# Substitutions in a minibinder against a Sharpea PTS IIA component

The target is the PTS system IIA component, Glc family (TC 4.A.1), from Sharpea.

Target sequence: MFHLFNRKKEDLIVAPFDGEMFSITKVNDPVFAQKMMGDGIALKSTKDKLTVCAPATGQLEVLFNTGHAFGIALESGVKVLVHIGLDTVNAQGDGFKVLNKKQGDFVKALDPIVEVDLVKLSKDYDTTVMVVVTEAAGKQITFKKPMHVALGDSLIQ

Starting binder sequence: MSKDRVVAVKIISGKIFVYDKYNGEEKTKKLSPEEALNYMKSVFEESPVKELRVIGRGENEELREFLRKKLELSKKYGVEPKQFIQ

All structures and binding outcomes described here come from computation rather than experiment.

## 1. R57K+F84M+I85L

Following R57K+F84M+I85L, the binder is predicted to bind less tightly than the starting design, which serves as the reference until a variant surpasses it. Binder loop residue Lys57 keeps arginine's contact with target Val89 and adds a hydrogen bond to Asn65, while Met84 and Leu85 only graze the target. These contacts do not explain the decline.

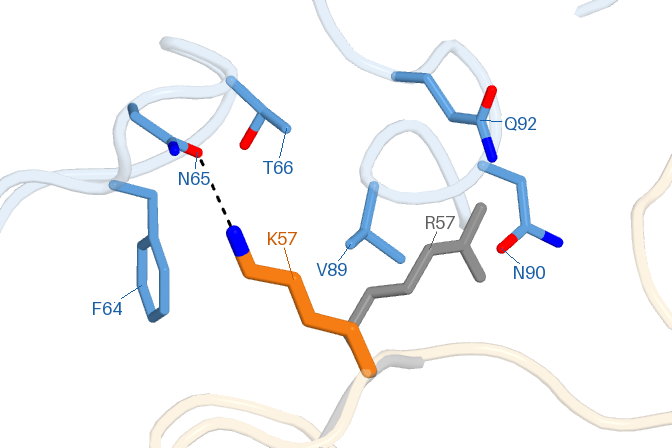
R57K near target Asn65 and Val89, with the old side chain gray, the new one orange and target residues blue. Here and below, any dashes link polar atoms that lie close in one sampled model; the text counts only contacts that most of the models share.

## 2. I85L

Carrying I85L alone, the binder is impaired in predicted binding. Its loop residue Leu85 rests against target Asn90 and Gln92, whereas isoleucine has no stable partner. Added contact thus need not help, and the cause of the loss is unclear.

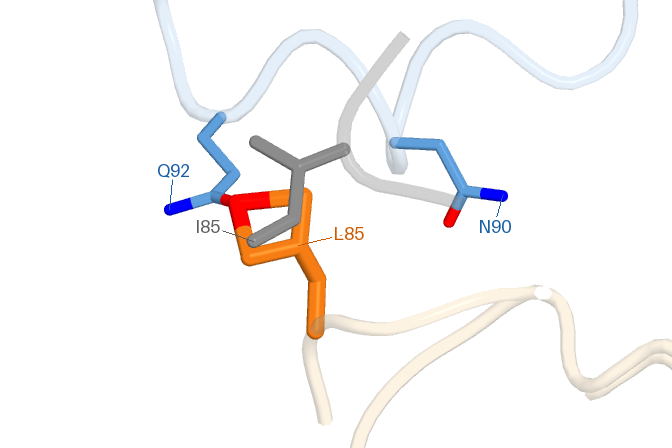
I85L near target Asn90 and Gln92, with the old binder superimposed on the new pose.

## 3. S13G+R57E+F84R

With S13G+R57E+F84R, predicted affinity worsens sharply. In the binder's loops, Gly13 loses serine's contact with target Leu81, Glu57 stays on target Val89 with reversed charge, and Arg84 finds no lasting partner. Binder Lys15 also leaves target Met37. Poorer hydrophobic coverage may contribute, but no substitution is isolated.

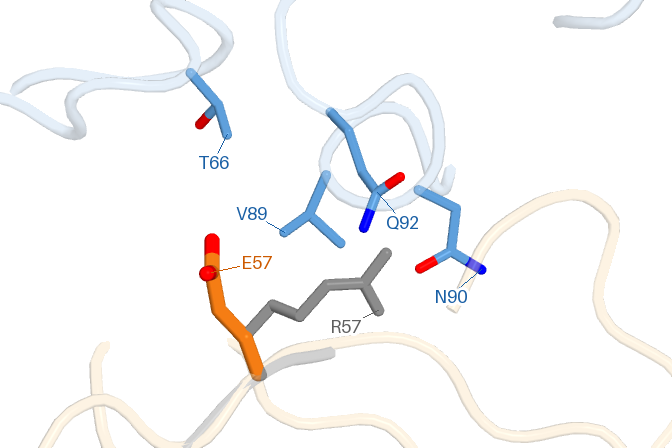
R57E near target Thr66, Val89 and Asn90.

## 4. K15N+K30L+Q86V

Following K15N+K30L+Q86V, the binder is expected to bind far less tightly. In the reference, Lys15 on strand 2 lies against target Met37, while binder Lys30 and Gln86 are peripheral. The variant has no reliable modelled placement, so the cause remains open.

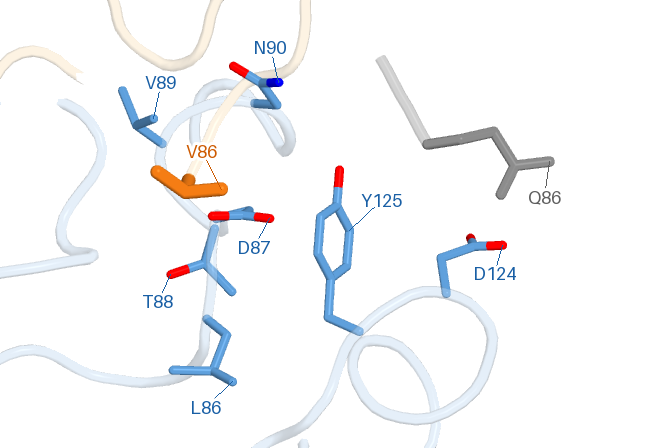
Q86V near target Asp124 and Tyr125, superimposed on the reference pose.

## 5. S13I

Carrying S13I, the binder is improved in predicted binding and becomes the reference. Serine at this loop position meets only target Leu81, whereas isoleucine also reaches Met37 and Phe64. A branched hydrocarbon probably covers this nonpolar patch better than a small hydroxyl side chain.

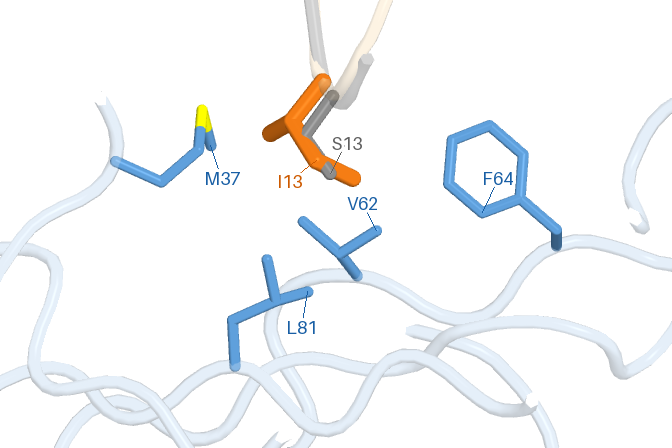
S13I near target Met37, Phe64 and Leu81.

## 6. Y19V+K29L+I85L

With Y19V+K29L+I85L, computed affinity improves, and all three join Ile13 in the reference. Like their predecessors, binder Val19 on strand 2 meets target Pro30, and binder Leu29 on strand 3 skims target Met36. Binder Leu85, unfavorable alone earlier, makes no persistent contact.

Elsewhere, binder Val54 and Gly56 gain backbone hydrogen bonds to target Asn90. This suggests a change in seating that cannot be credited to any one substitution.

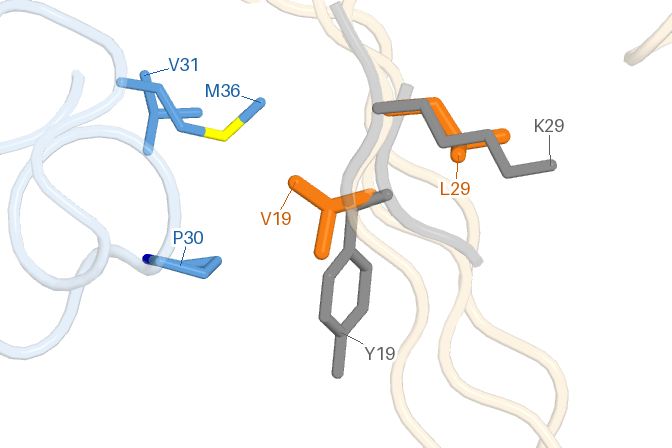
Y19V and K29L near target Pro30, Val31 and Met36.

## 7. V19F

Following V19F, the binder is predicted to bind less tightly, so Val19 stays. Phenylalanine meets target Pro30 as valine does, without gaining partners. A compact side chain may suit this strand position better than an aromatic ring.

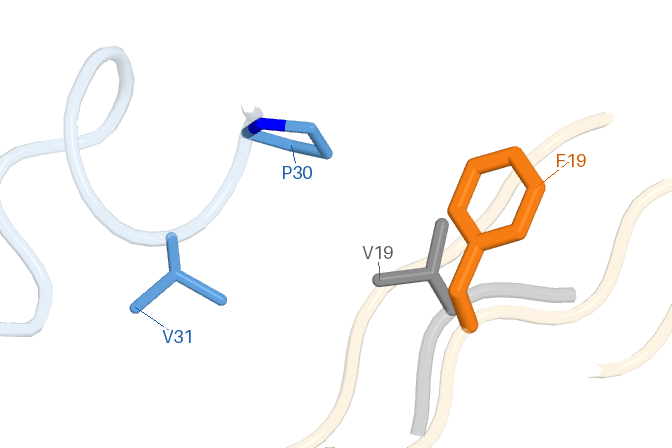
V19F near target Pro30 and Val31.

## 8. K10Y+R57K+F84K

Carrying K10Y+R57K+F84K, the binder is greatly impaired in modelled binding. On its strand 1, Tyr10 trades lysine's salt bridges with target Asp29 and Asp87 for contact with Val31. Binder Lys57 lacks the hydrogen bond that the reference's arginine now makes to target Asn65. Binder positions 56 and 84 lose target Asn90, and position 28 loses target Pro30. Depriving the aspartates of a positive partner is a plausible cost, though not isolated here.

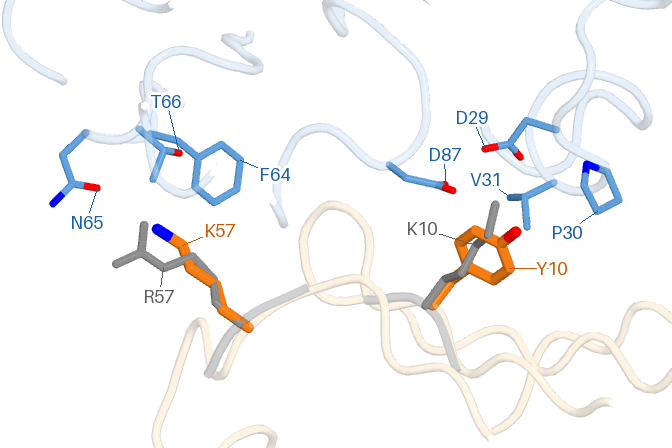
R57K and K10Y near target Asp29, Val31, Asn65 and Asp87.

## 9. I12F+R57L+F84N

With I12F+R57L+F84N, predicted affinity falls steeply. Binder Phe12 on strand 1 keeps isoleucine's contacts with target Val31, Phe32 and Met37 and adds His83. However, binder Leu57 gives up target Asn65 and Val89, binder Ile13 leaves target Met37, and the backbone hydrogen bonds to target Asn90 disappear. The larger ring or the missing arginine may unseat the binder.

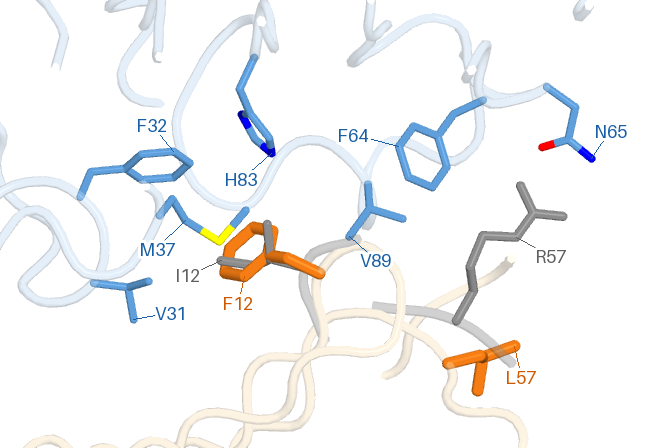
I12F and R57L near target Phe32, Met37, His83 and Val89.

## 10. K10L+T28F+V54L

Following K10L+T28F+V54L, much weaker binding is predicted, and no dependable arrangement emerges. In the reference, binder Thr28 touches target Pro30 and Met36, and binder Val54 hydrogen-bonds through its backbone to target Asn90. Leucine cannot form the salt bridges of binder Lys10, which may explain part of the loss.

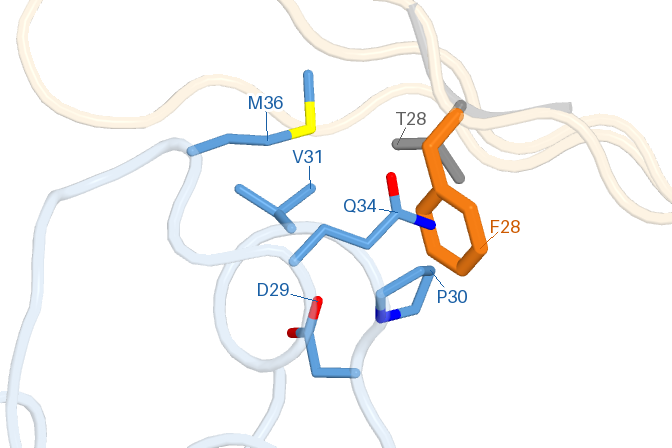
T28F near target Pro30 and Met36, superimposed on the reference pose.

## 11. T28F+R57Q+F84Y

Carrying T28F+R57Q+F84Y, the binder is strongly impaired in computed binding. Its Phe28 on strand 3 reaches only threonine's partners, target Pro30 and Met36. Binder Gln57 retains target Val89 but not Asn65, while target Asn90 loses its bond to binder Val54 and only brushes binder Tyr84. Lost hydrogen bonding may contribute.

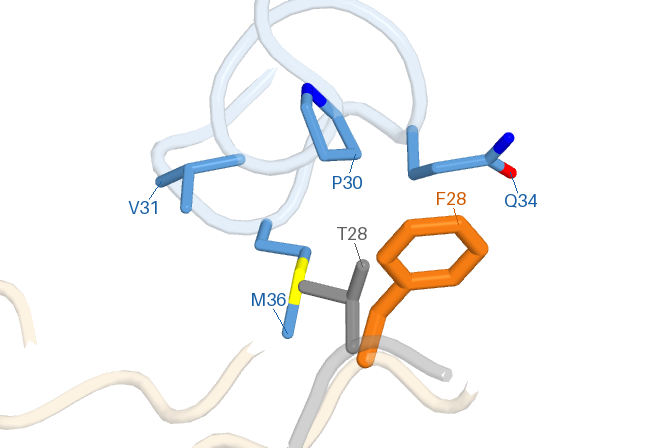
T28F near target Pro30, Gln34 and Met36.

## 12. F17I+E26L+L29E

With F17I+E26L+L29E, expected affinity worsens greatly, and the binder cannot be placed with confidence. In the reference, Phe17 on strand 2 covers target Val31, Met36 and Met37. Binder Glu26 meets target Pro30, and binder Leu29 is marginal. Removal of the ring is a likely but unproven cause.

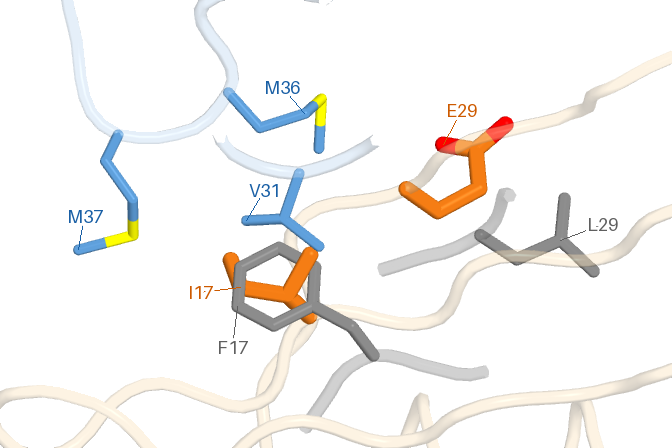
F17I and L29E near target Val31, Met36 and Met37, superimposed on the reference pose.

## 13. V54H+I55Y+G56Q

Following V54H+I55Y+G56Q, the binder is predicted to bind far less tightly, with its position unresolved. In the reference, this stretch at the end of strand 4 sets Ile55 against target Asp87, between backbone hydrogen bonds to target Asn90. Bulkier residues and the loss of glycine's flexibility may prevent that close approach.

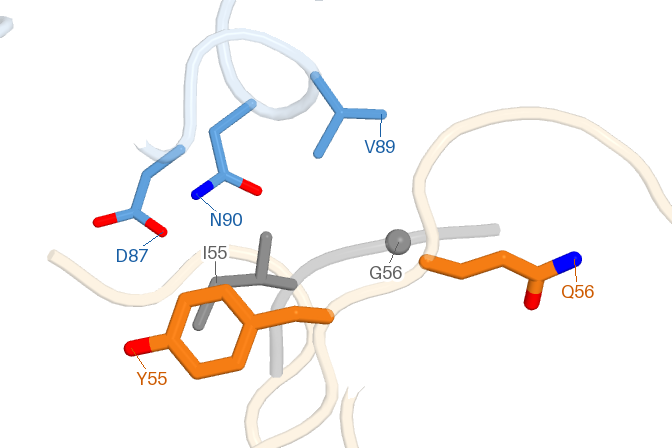
I55Y and G56Q near target Asp87, Val89 and Asn90.

## 14. I12F+E26V+K30F

Carrying I12F+E26V+K30F, the binder is severely impaired in predicted binding and has no trustworthy pose. On the reference's strand 3, Glu26 meets target Pro30 and Lys30 grazes target Met36. Both variants with binder Phe12 fare poorly, hinting at limited room beside target Val31 and Phe32, although both carry other substitutions.

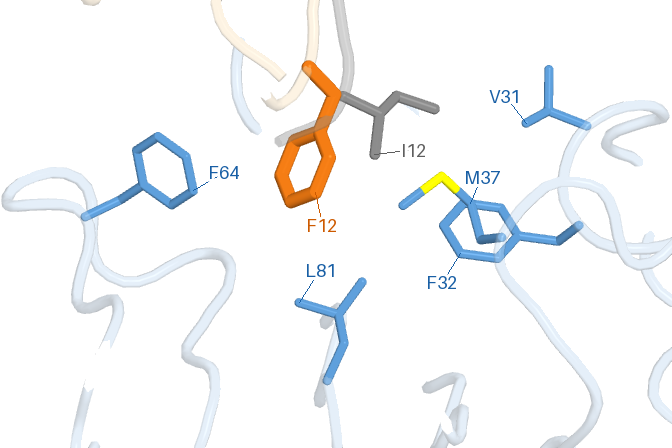
I12F near target Val31, Phe32 and Met37, superimposed on the reference pose.

## 15. I13F

With I13F, predicted affinity is about maintained, and the reference keeps Ile13. The ring retains target Phe64 and Leu81 and gains Val62 and Phe70, but loses Met37. This nonpolar patch appears to accept either hydrophobic shape.

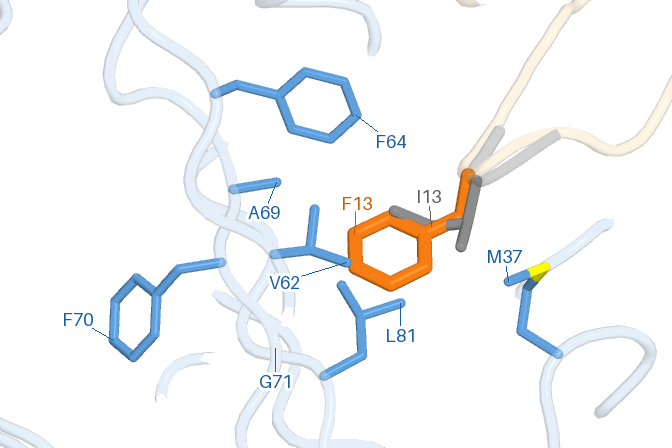
I13F near target Val62, Phe64, Phe70 and Leu81.

## 16. F17N

Following F17N, the binder is expected to bind far less tightly, and its placement becomes uncertain. This substitution isolates binder Phe17. A small polar amide probably cannot replace the ring's broad contact with target Val31, Met36 and Met37, and is costly to bury there.

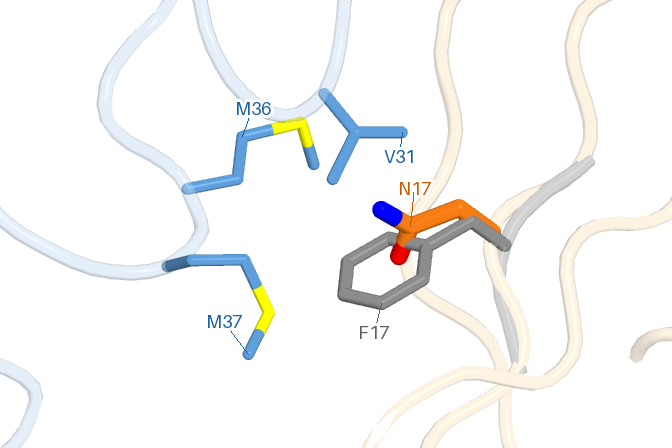
F17N near target Val31, Met36 and Met37, superimposed on the reference pose.

## 17. T28V+K70L+Q83D

Carrying T28V+K70L+Q83D, the binder is improved in predicted binding, and all three substitutions are kept. Binder Val28 replaces threonine's hydroxyl with a methyl, adding target Val31 and Gln34 to its contacts with Pro30 and Met36. Binder Leu70 on helix 2, like the lysine, has no stable target partner.

Binder loop residue Asp83 forms a backbone hydrogen bond to target Asn90, which glutamine only brushes, while binder Val54 and Gly56 lose theirs. Binder Leu85 settles against target Asn90 and Gln92. Either the nonpolar packing or this rearrangement could underlie the gain.

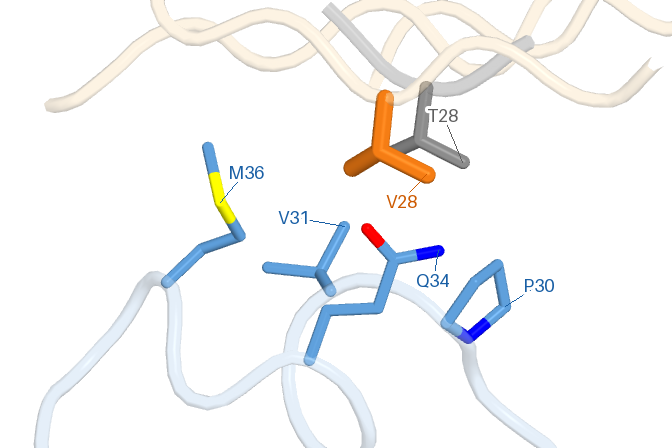
T28V near target Pro30, Val31, Gln34 and Met36.

## The resulting design and the target's preferences

Variant 17 is the best overall. It carries S13I+Y19V+T28V+K29L+K70L+Q83D+I85L, has a confidently modelled interface, and is predicted to bind far better than the starting design.

Final sequence: MSKDRVVAVKIIIGKIFVVDKYNGEEKVLKLSPEEALNYMKSVFEESPVKELRVIGRGENEELREFLRKLLELSKKYGVEPKDFLQ

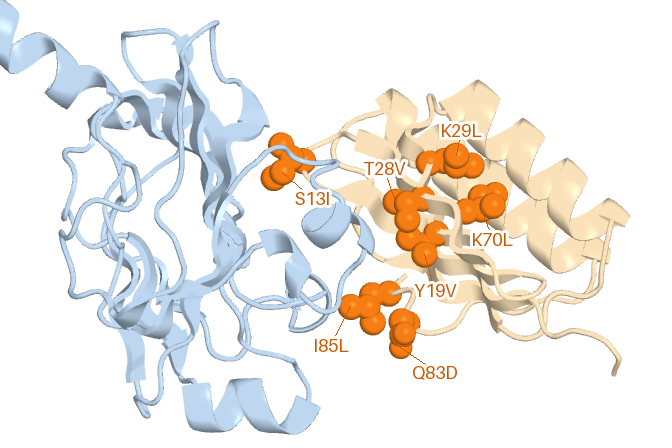
The final complex, with the target pale blue, the binder pale orange and side chains that differ from the start as orange spheres.

The predictions favor a hydrophobic binder face over target Val31, Phe32, Met36, Met37, Phe64 and Leu81. Single substitutions support phenylalanine at binder position 17, isoleucine or phenylalanine at 13, and compact valine at 19. Combined substitutions suggest, less firmly, isoleucine at 12 and valine at 28.

Around this face, the favored design pairs binder Lys10 with target Asp29 and Asp87, the latter also salt-bridged by binder Arg53. It keeps binder Ile55 on target Asp87, binder Arg57 on target Val89, and a backbone hydrogen bond to target Asn90.

The predictions disfavor small polar residues at binder positions 13 and 17, and phenylalanine at 19. Replacing Lys10 or Arg57, placing phenylalanine at 12 or 28, and enlarging positions 54 to 56 also accompany weaker predicted binding, though these changes appear only in combinations.